The target was antibiotic biosynthesis monooxygenase from a Planctomycetota bacterium.

Target sequence: MRIIIAEMKAAPGKRAQLIDLLNGMLEPSRMEPGCISYRYFFSSEDPDLVHFYEQWQNQAAIDEHFASDHFRDLGVRIPDLIISGPDIRIYDAAPVEPAIS

Starting minibinder: NEYQKDRLFAVSMLKEFGDPKDPTAIRLLELTSEEAINSNSIEEVEALIAELEEIMRTTDDDNLYLIAVNAKHAYEDKLKELKKAAQ

All structures and binding outcomes here were computational predictions, and none came from an assay.

The first design made E76D in helix 5 of the binder, where the glutamate formed a salt bridge with target R72. The prediction put it behind the starting design, which remained the running best. The aspartate held no steady contact with the target. It kept the charge but was one carbon shorter, probably too short to reach the arginine.

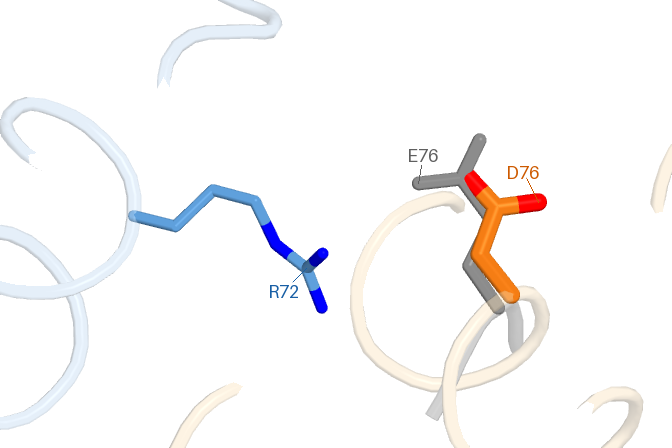
E76D beside target R72, with the old side chain in gray, the new one in orange and the target's residues in blue. Only one of the repeated predictions is pictured each time, with dashes for its possible hydrogen bonds; only those that persist from model to model count as bonds in the text.

D6E/E76N changed the same glutamate along with binder D6, which only grazed target R72, G75 and V76 from helix 1. The pair appeared to leave predicted affinity far lower, and no reliable bound structure emerged. Asparagine could not form the salt bridge, and a longer acid at position 6 may also have fitted poorly, but the two effects could not be separated.

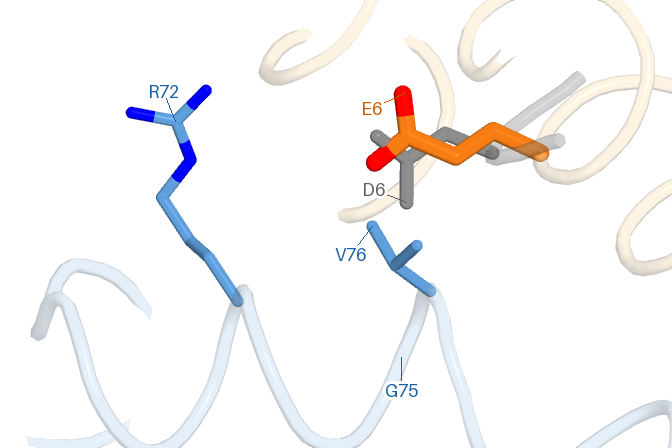
D6E with target R72, G75 and V76.

Y65D replaced a helix 5 tyrosine that hydrogen-bonded to target Q59 and D63 and packed against target F66 and I90. It made the binder much worse at binding in the prediction, and the complex could not be modelled with confidence. A likely cause was the negative charge placed near target D63 and beside hydrophobic side chains.

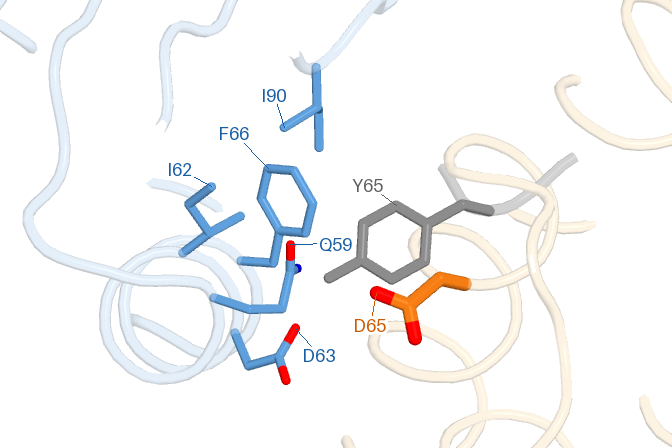
Y65D with target Q59, I62, D63, F66 and I90.

Y65W exchanged that tyrosine, with its two polar partners and two hydrophobic ones, for a larger aromatic. Predicted binding afterwards was weaker. The tryptophan lay against target I62, F66 and I90 without the hydrogen bonds. Contacts shifted elsewhere too: binder D6 gained a salt bridge with target R72, while binder V69 and H73 lost their hold on target F66. The bulkier ring may have nudged helix 5 out of place.

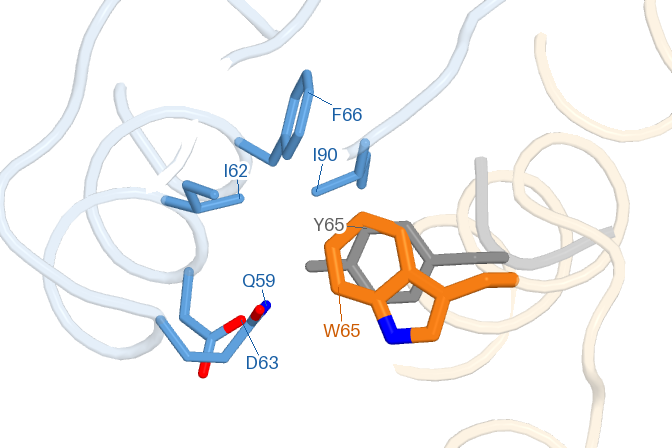
Y65W with target Q59, I62, D63, F66 and I90.

D62L altered a helix 5 aspartate that rested on target strand residues I88, R89 and I90 and hydrogen-bonded to the backbone of I90. Introduced into the running best, it produced a large loss in predicted binding, with no trustworthy placement on the target. Leucine is similar in size but cannot hydrogen-bond through its side chain, which suggested that this strand needed a polar partner.

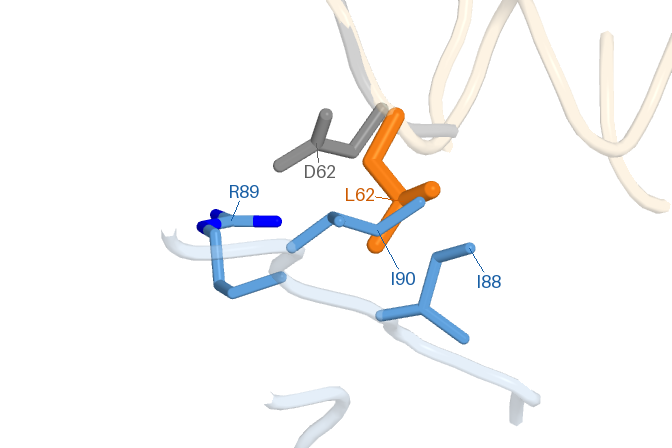
D62L with target I88, R89 and I90, the variant laid onto the earlier design's pose.

H73Q replaced a helix 5 histidine that hydrogen-bonded to the backbone of target F66 and leaned on target R72. This design was predicted to come out behind the running best. The glutamine touched only target A67, and among other shifts binder Y65 lost its hydrogen bond to target Q59. The flexible amide apparently could not reproduce the ring's combination of packing and hydrogen bonding.

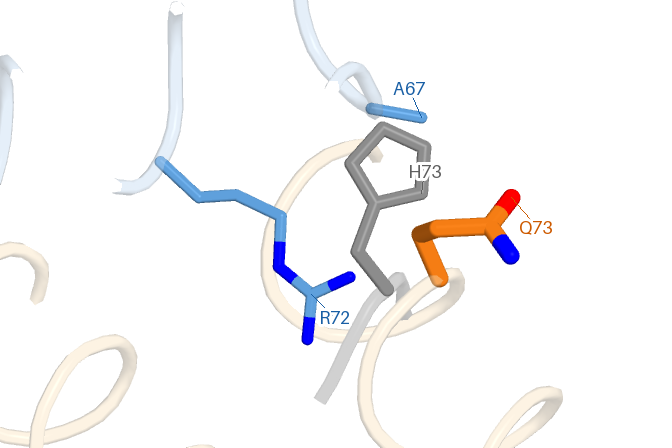
H73Q with target A67 and R72, the old binder laid onto the new pose.

F9S removed a helix 1 ring that packed against target G75, I78, P79 and P86. It seemed to leave predicted affinity about where it was, and the running best kept its phenylalanine. The serine hydrogen-bonded to the backbone of target G75, which may have offset the lost packing. Despite its many neighbours, the ring did not appear essential.

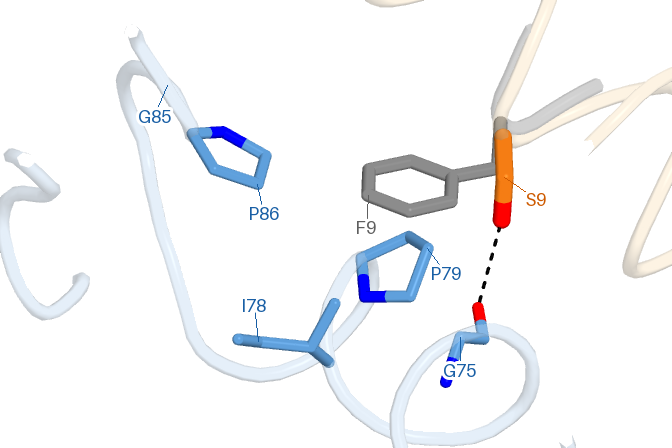
F9S with target G75, I78, P79, G85 and P86.

D6E/L66I combined a change to binder D6, at the fringe of target R72, G75 and V76, with one to binder L66, which sat against target F66, F71 and I88. The pair was predicted to make the binder bind far worse, and gave no dependable complex. Isoleucine branches close to the backbone and may have fitted this hydrophobic patch badly. However, D6E had now appeared in two heavy losses without being tested alone, so either substitution could have been responsible.

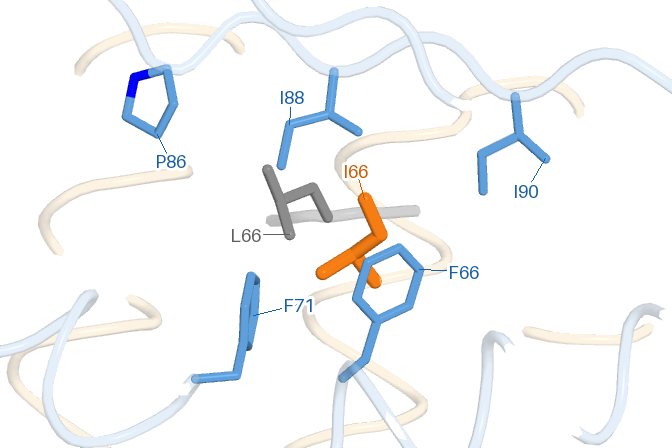
L66I with target F66, F71, P86, I88 and I90.

L66Y changed only the helix 5 leucine facing target F66, F71 and I88. Modelled binding after this substitution was weaker. The tyrosine kept all three partners and added target P86, so the contacts alone did not explain the loss. Its size or its hydroxyl may have been awkward in a site that suited leucine.

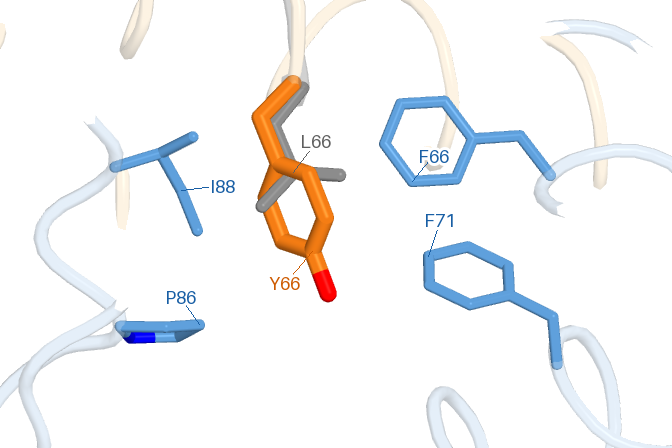
L66Y with target F66, F71, P86 and I88.

D6Q/I37M replaced the binder aspartate that skimmed target R72, G75 and V76, together with a helix 3 isoleucine that had no steady target contact. Together they produced a gain in predicted binding, and this design became the running best. The glutamine hydrogen-bonded to the backbone of target R72 and packed against G75 and V76, while binder M37 made no lasting contact. A longer, uncharged side chain at position 6 was the more plausible explanation, although neither substitution was tested alone.

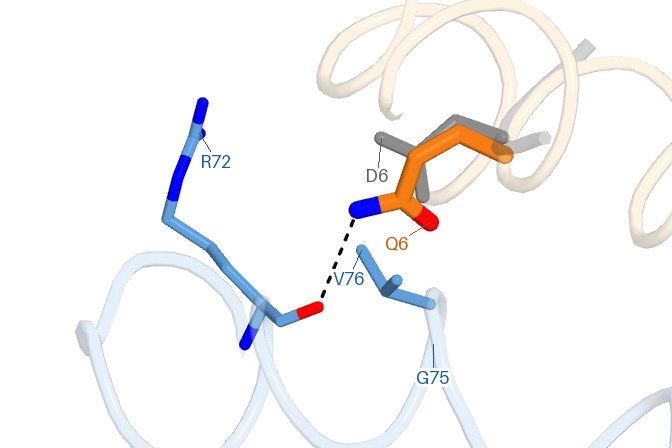
D6Q with target R72, G75 and V76.

F9D put an acid in place of the binder ring lying on target G75, I78, P79 and P86. It was predicted to fall far behind the running best. The aspartate touched only target P79. Binder K5 gained a salt bridge with target D80 but left V76, and binder Q6 lost its hydrogen bond and its contact with target G75. Since serine had been tolerated, the cost probably came from holding a charge against a nonpolar surface.

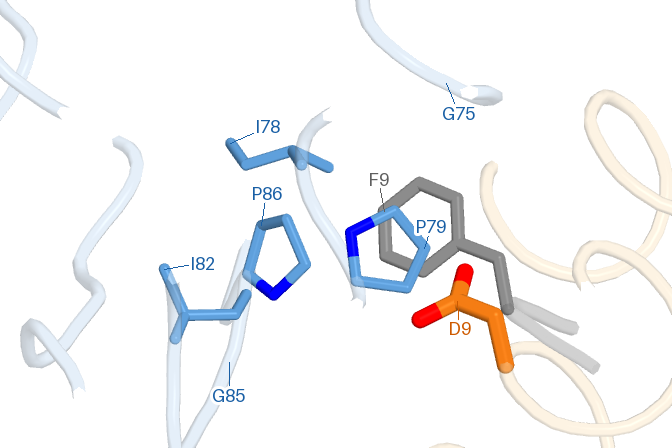
F9D with target G75, I78, P79, I82, G85 and P86.

F9K tried the opposite charge in place of the same ring over target G75, I78, P79 and P86. It appeared to leave computed affinity much lower. The lysine touched target P79 and hydrogen-bonded to the backbone of G85, while binder K5 and Q6 lost packing against the target helix. This patch seemed to disfavor a charge of either sign.

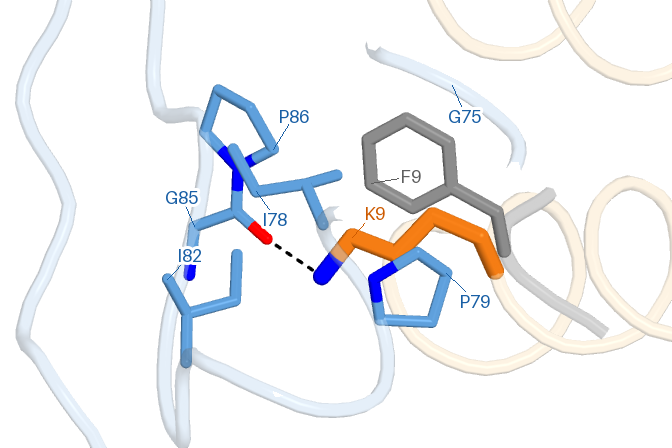
F9K with target G75, I78, P79, I82, G85 and P86.

N70F replaced a helix 5 asparagine that only brushed target F71. It made the binder bind better in the prediction and was carried forward. The new ring packed against target F71 and G75, binder F9 reached target I82, and binder L66 reached target P86. Covering this hydrophobic surface, where glycine leaves room for a ring, probably outweighed the contacts given up by binder K5 and Q6, including the latter's hydrogen bond.

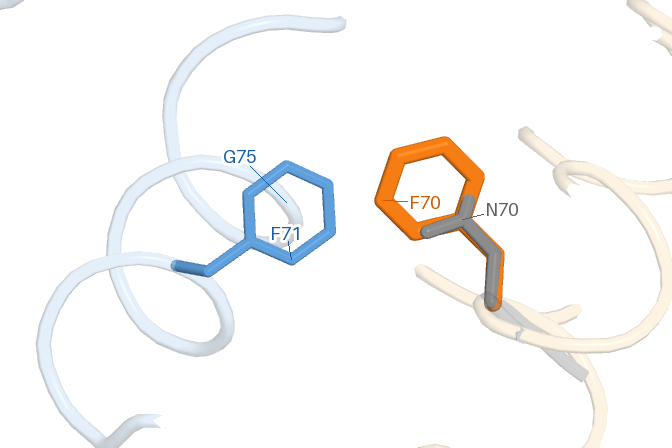
N70F with target F71 and G75.

F9V/D62H changed binder F9, now against target I78, P79, I82 and P86, and binder D62, which lay along target I88, R89 and I90 with a hydrogen bond to the I90 backbone. Predicted binding afterwards was about the same, and neither substitution was kept. The valine retained target I78 and P79, and the histidine reproduced all the aspartate's contacts. Opposing effects could have cancelled, but the result fitted a need for an uncharged residue at position 9 and a hydrogen-bonding one at 62.

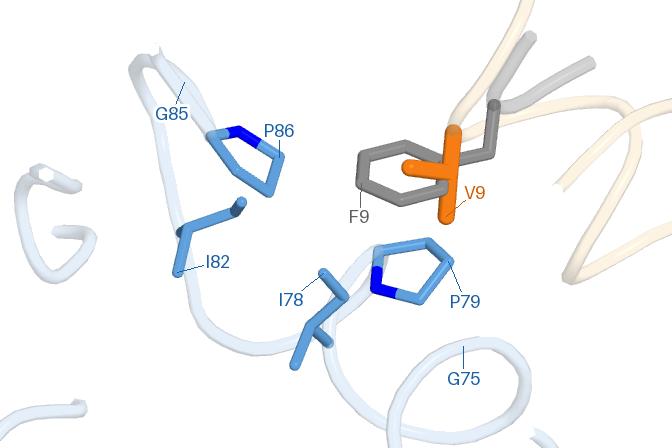
F9V with target G75, I78, P79, I82, G85 and P86.

Y65N returned to the binder tyrosine that bonded to target Q59 and D63 and packed against F66 and I90. Introduced into the running best, it produced essentially no change in predicted binding and was not adopted. The asparagine made no steady target contact, so the tyrosine's interactions appeared dispensable in this background. Because asparagine resembles aspartate in size, this pointed to charge as the trouble with Y65D, though that had been tested on the starting design.

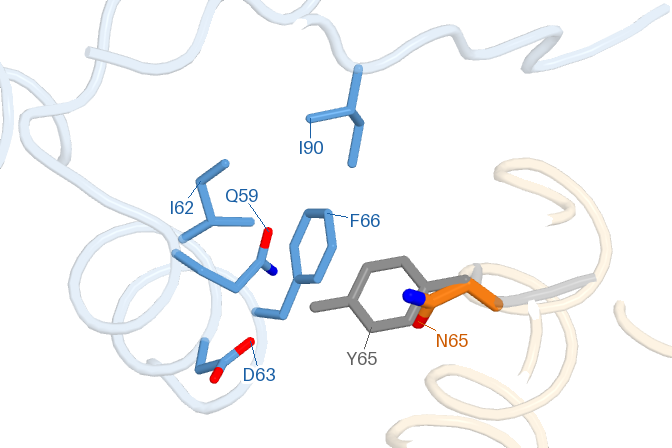
Y65N with target Q59, I62, D63, F66 and I90.

Q6R replaced the helix 1 glutamine, which by now touched only target V76. The design was predicted to come out ahead and became the running best. The arginine hydrogen-bonded to the backbone of target R72 and packed against R72 and V76, and binder D77 gained a salt bridge with target R72. Two positive charges now sat close together, but the added reach and the nearby binder acids probably more than compensated.

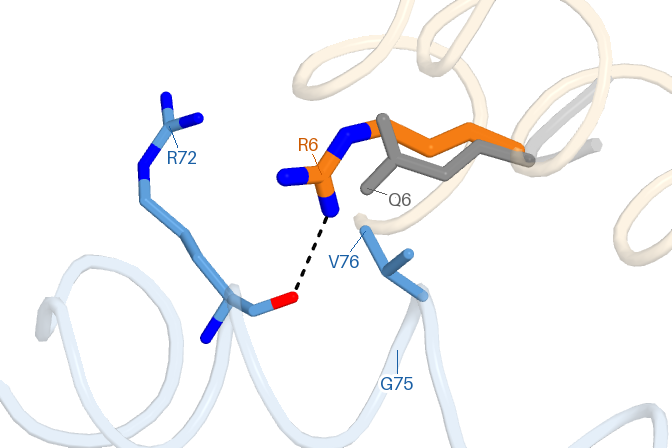
Q6R with target R72, G75 and V76.

Y65F removed just the hydroxyl from the binder tyrosine that contacted target Q59, D63, F66 and I90. It seemed to leave predicted affinity roughly unchanged, and the tyrosine stayed. The phenylalanine still packed against target F66 and I90, implying that the hydrogen bonds to Q59 and D63 contributed little.

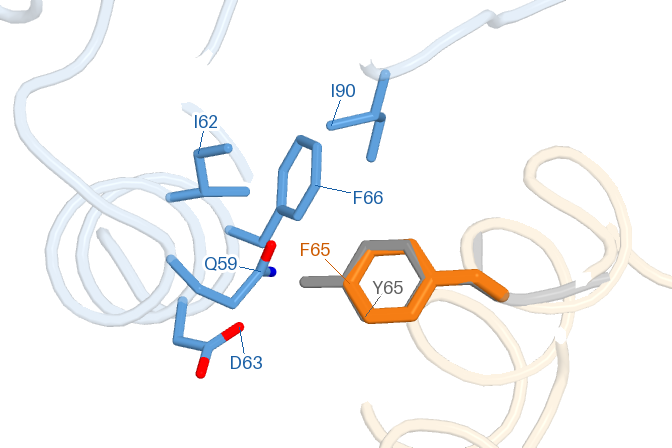
Y65F with target Q59, I62, D63, F66 and I90.

F17Y/Y65M changed a helix 1 ring resting on target G85, P86 and D87, along with the binder tyrosine facing target Q59, D63, F66 and I90. The binder was predicted to bind about as well as the running best, and the pair was not retained. Binder Y17 kept its packing and added a hydrogen bond to the backbone of target G85, while binder M65 touched only target F66. Both substitutions may have been neutral, or a small gain may have balanced a small loss.

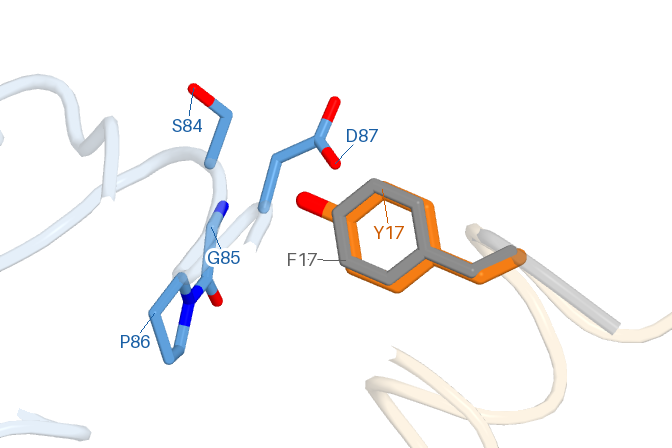
F17Y with target S84, G85, P86 and D87.

The best design overall was the one made by Q6R, which carried D6R/I37M/N70F relative to the start. It had a confidently modelled interface and was predicted to bind far better than the starting minibinder.

Final sequence: NEYQKRRLFAVSMLKEFGDPKDPTAIRLLELTSEEAMNSNSIEEVEALIAELEEIMRTTDDDNLYLIAVFAKHAYEDKLKELKKAAQ

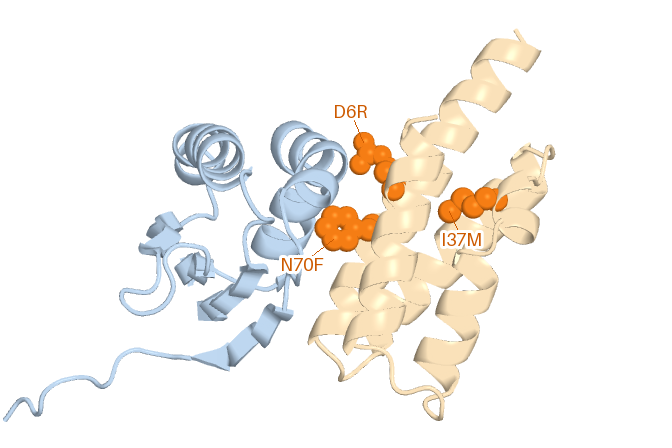
The whole final complex, with the target in pale blue, the binder in pale orange and the side chains that differ from the start as orange spheres.

The predictions favored a binder that covered the hydrophobic surface around target F66, F71, G75 and I88 from helix 5, with leucine at binder position 66 and phenylalanine at 70. Along the target strand, they favored a side chain at binder position 62 able to hydrogen-bond to the I90 backbone, either aspartate or apparently histidine. Around target R72, they favored a long hydrogen-bonding residue at binder position 6, arginine above glutamine, with histidine at 73 and a full-length glutamate at 76. Binder M13, E16, F17 and N63 contacted the target stretch from S84 to I88, but were never varied alone.

Binder positions 9 and 65 were more forgiving than their contacts suggested, and accepted several uncharged side chains. The predictions argued against a charge of either sign at 9, aspartate or tryptophan at 65, leucine at 62, tyrosine at 66, glutamine at 73 and a shorter acid at 76. Glutamate at 6, isoleucine at 66 and asparagine at 76 were also suspect, though each appeared only in paired substitutions.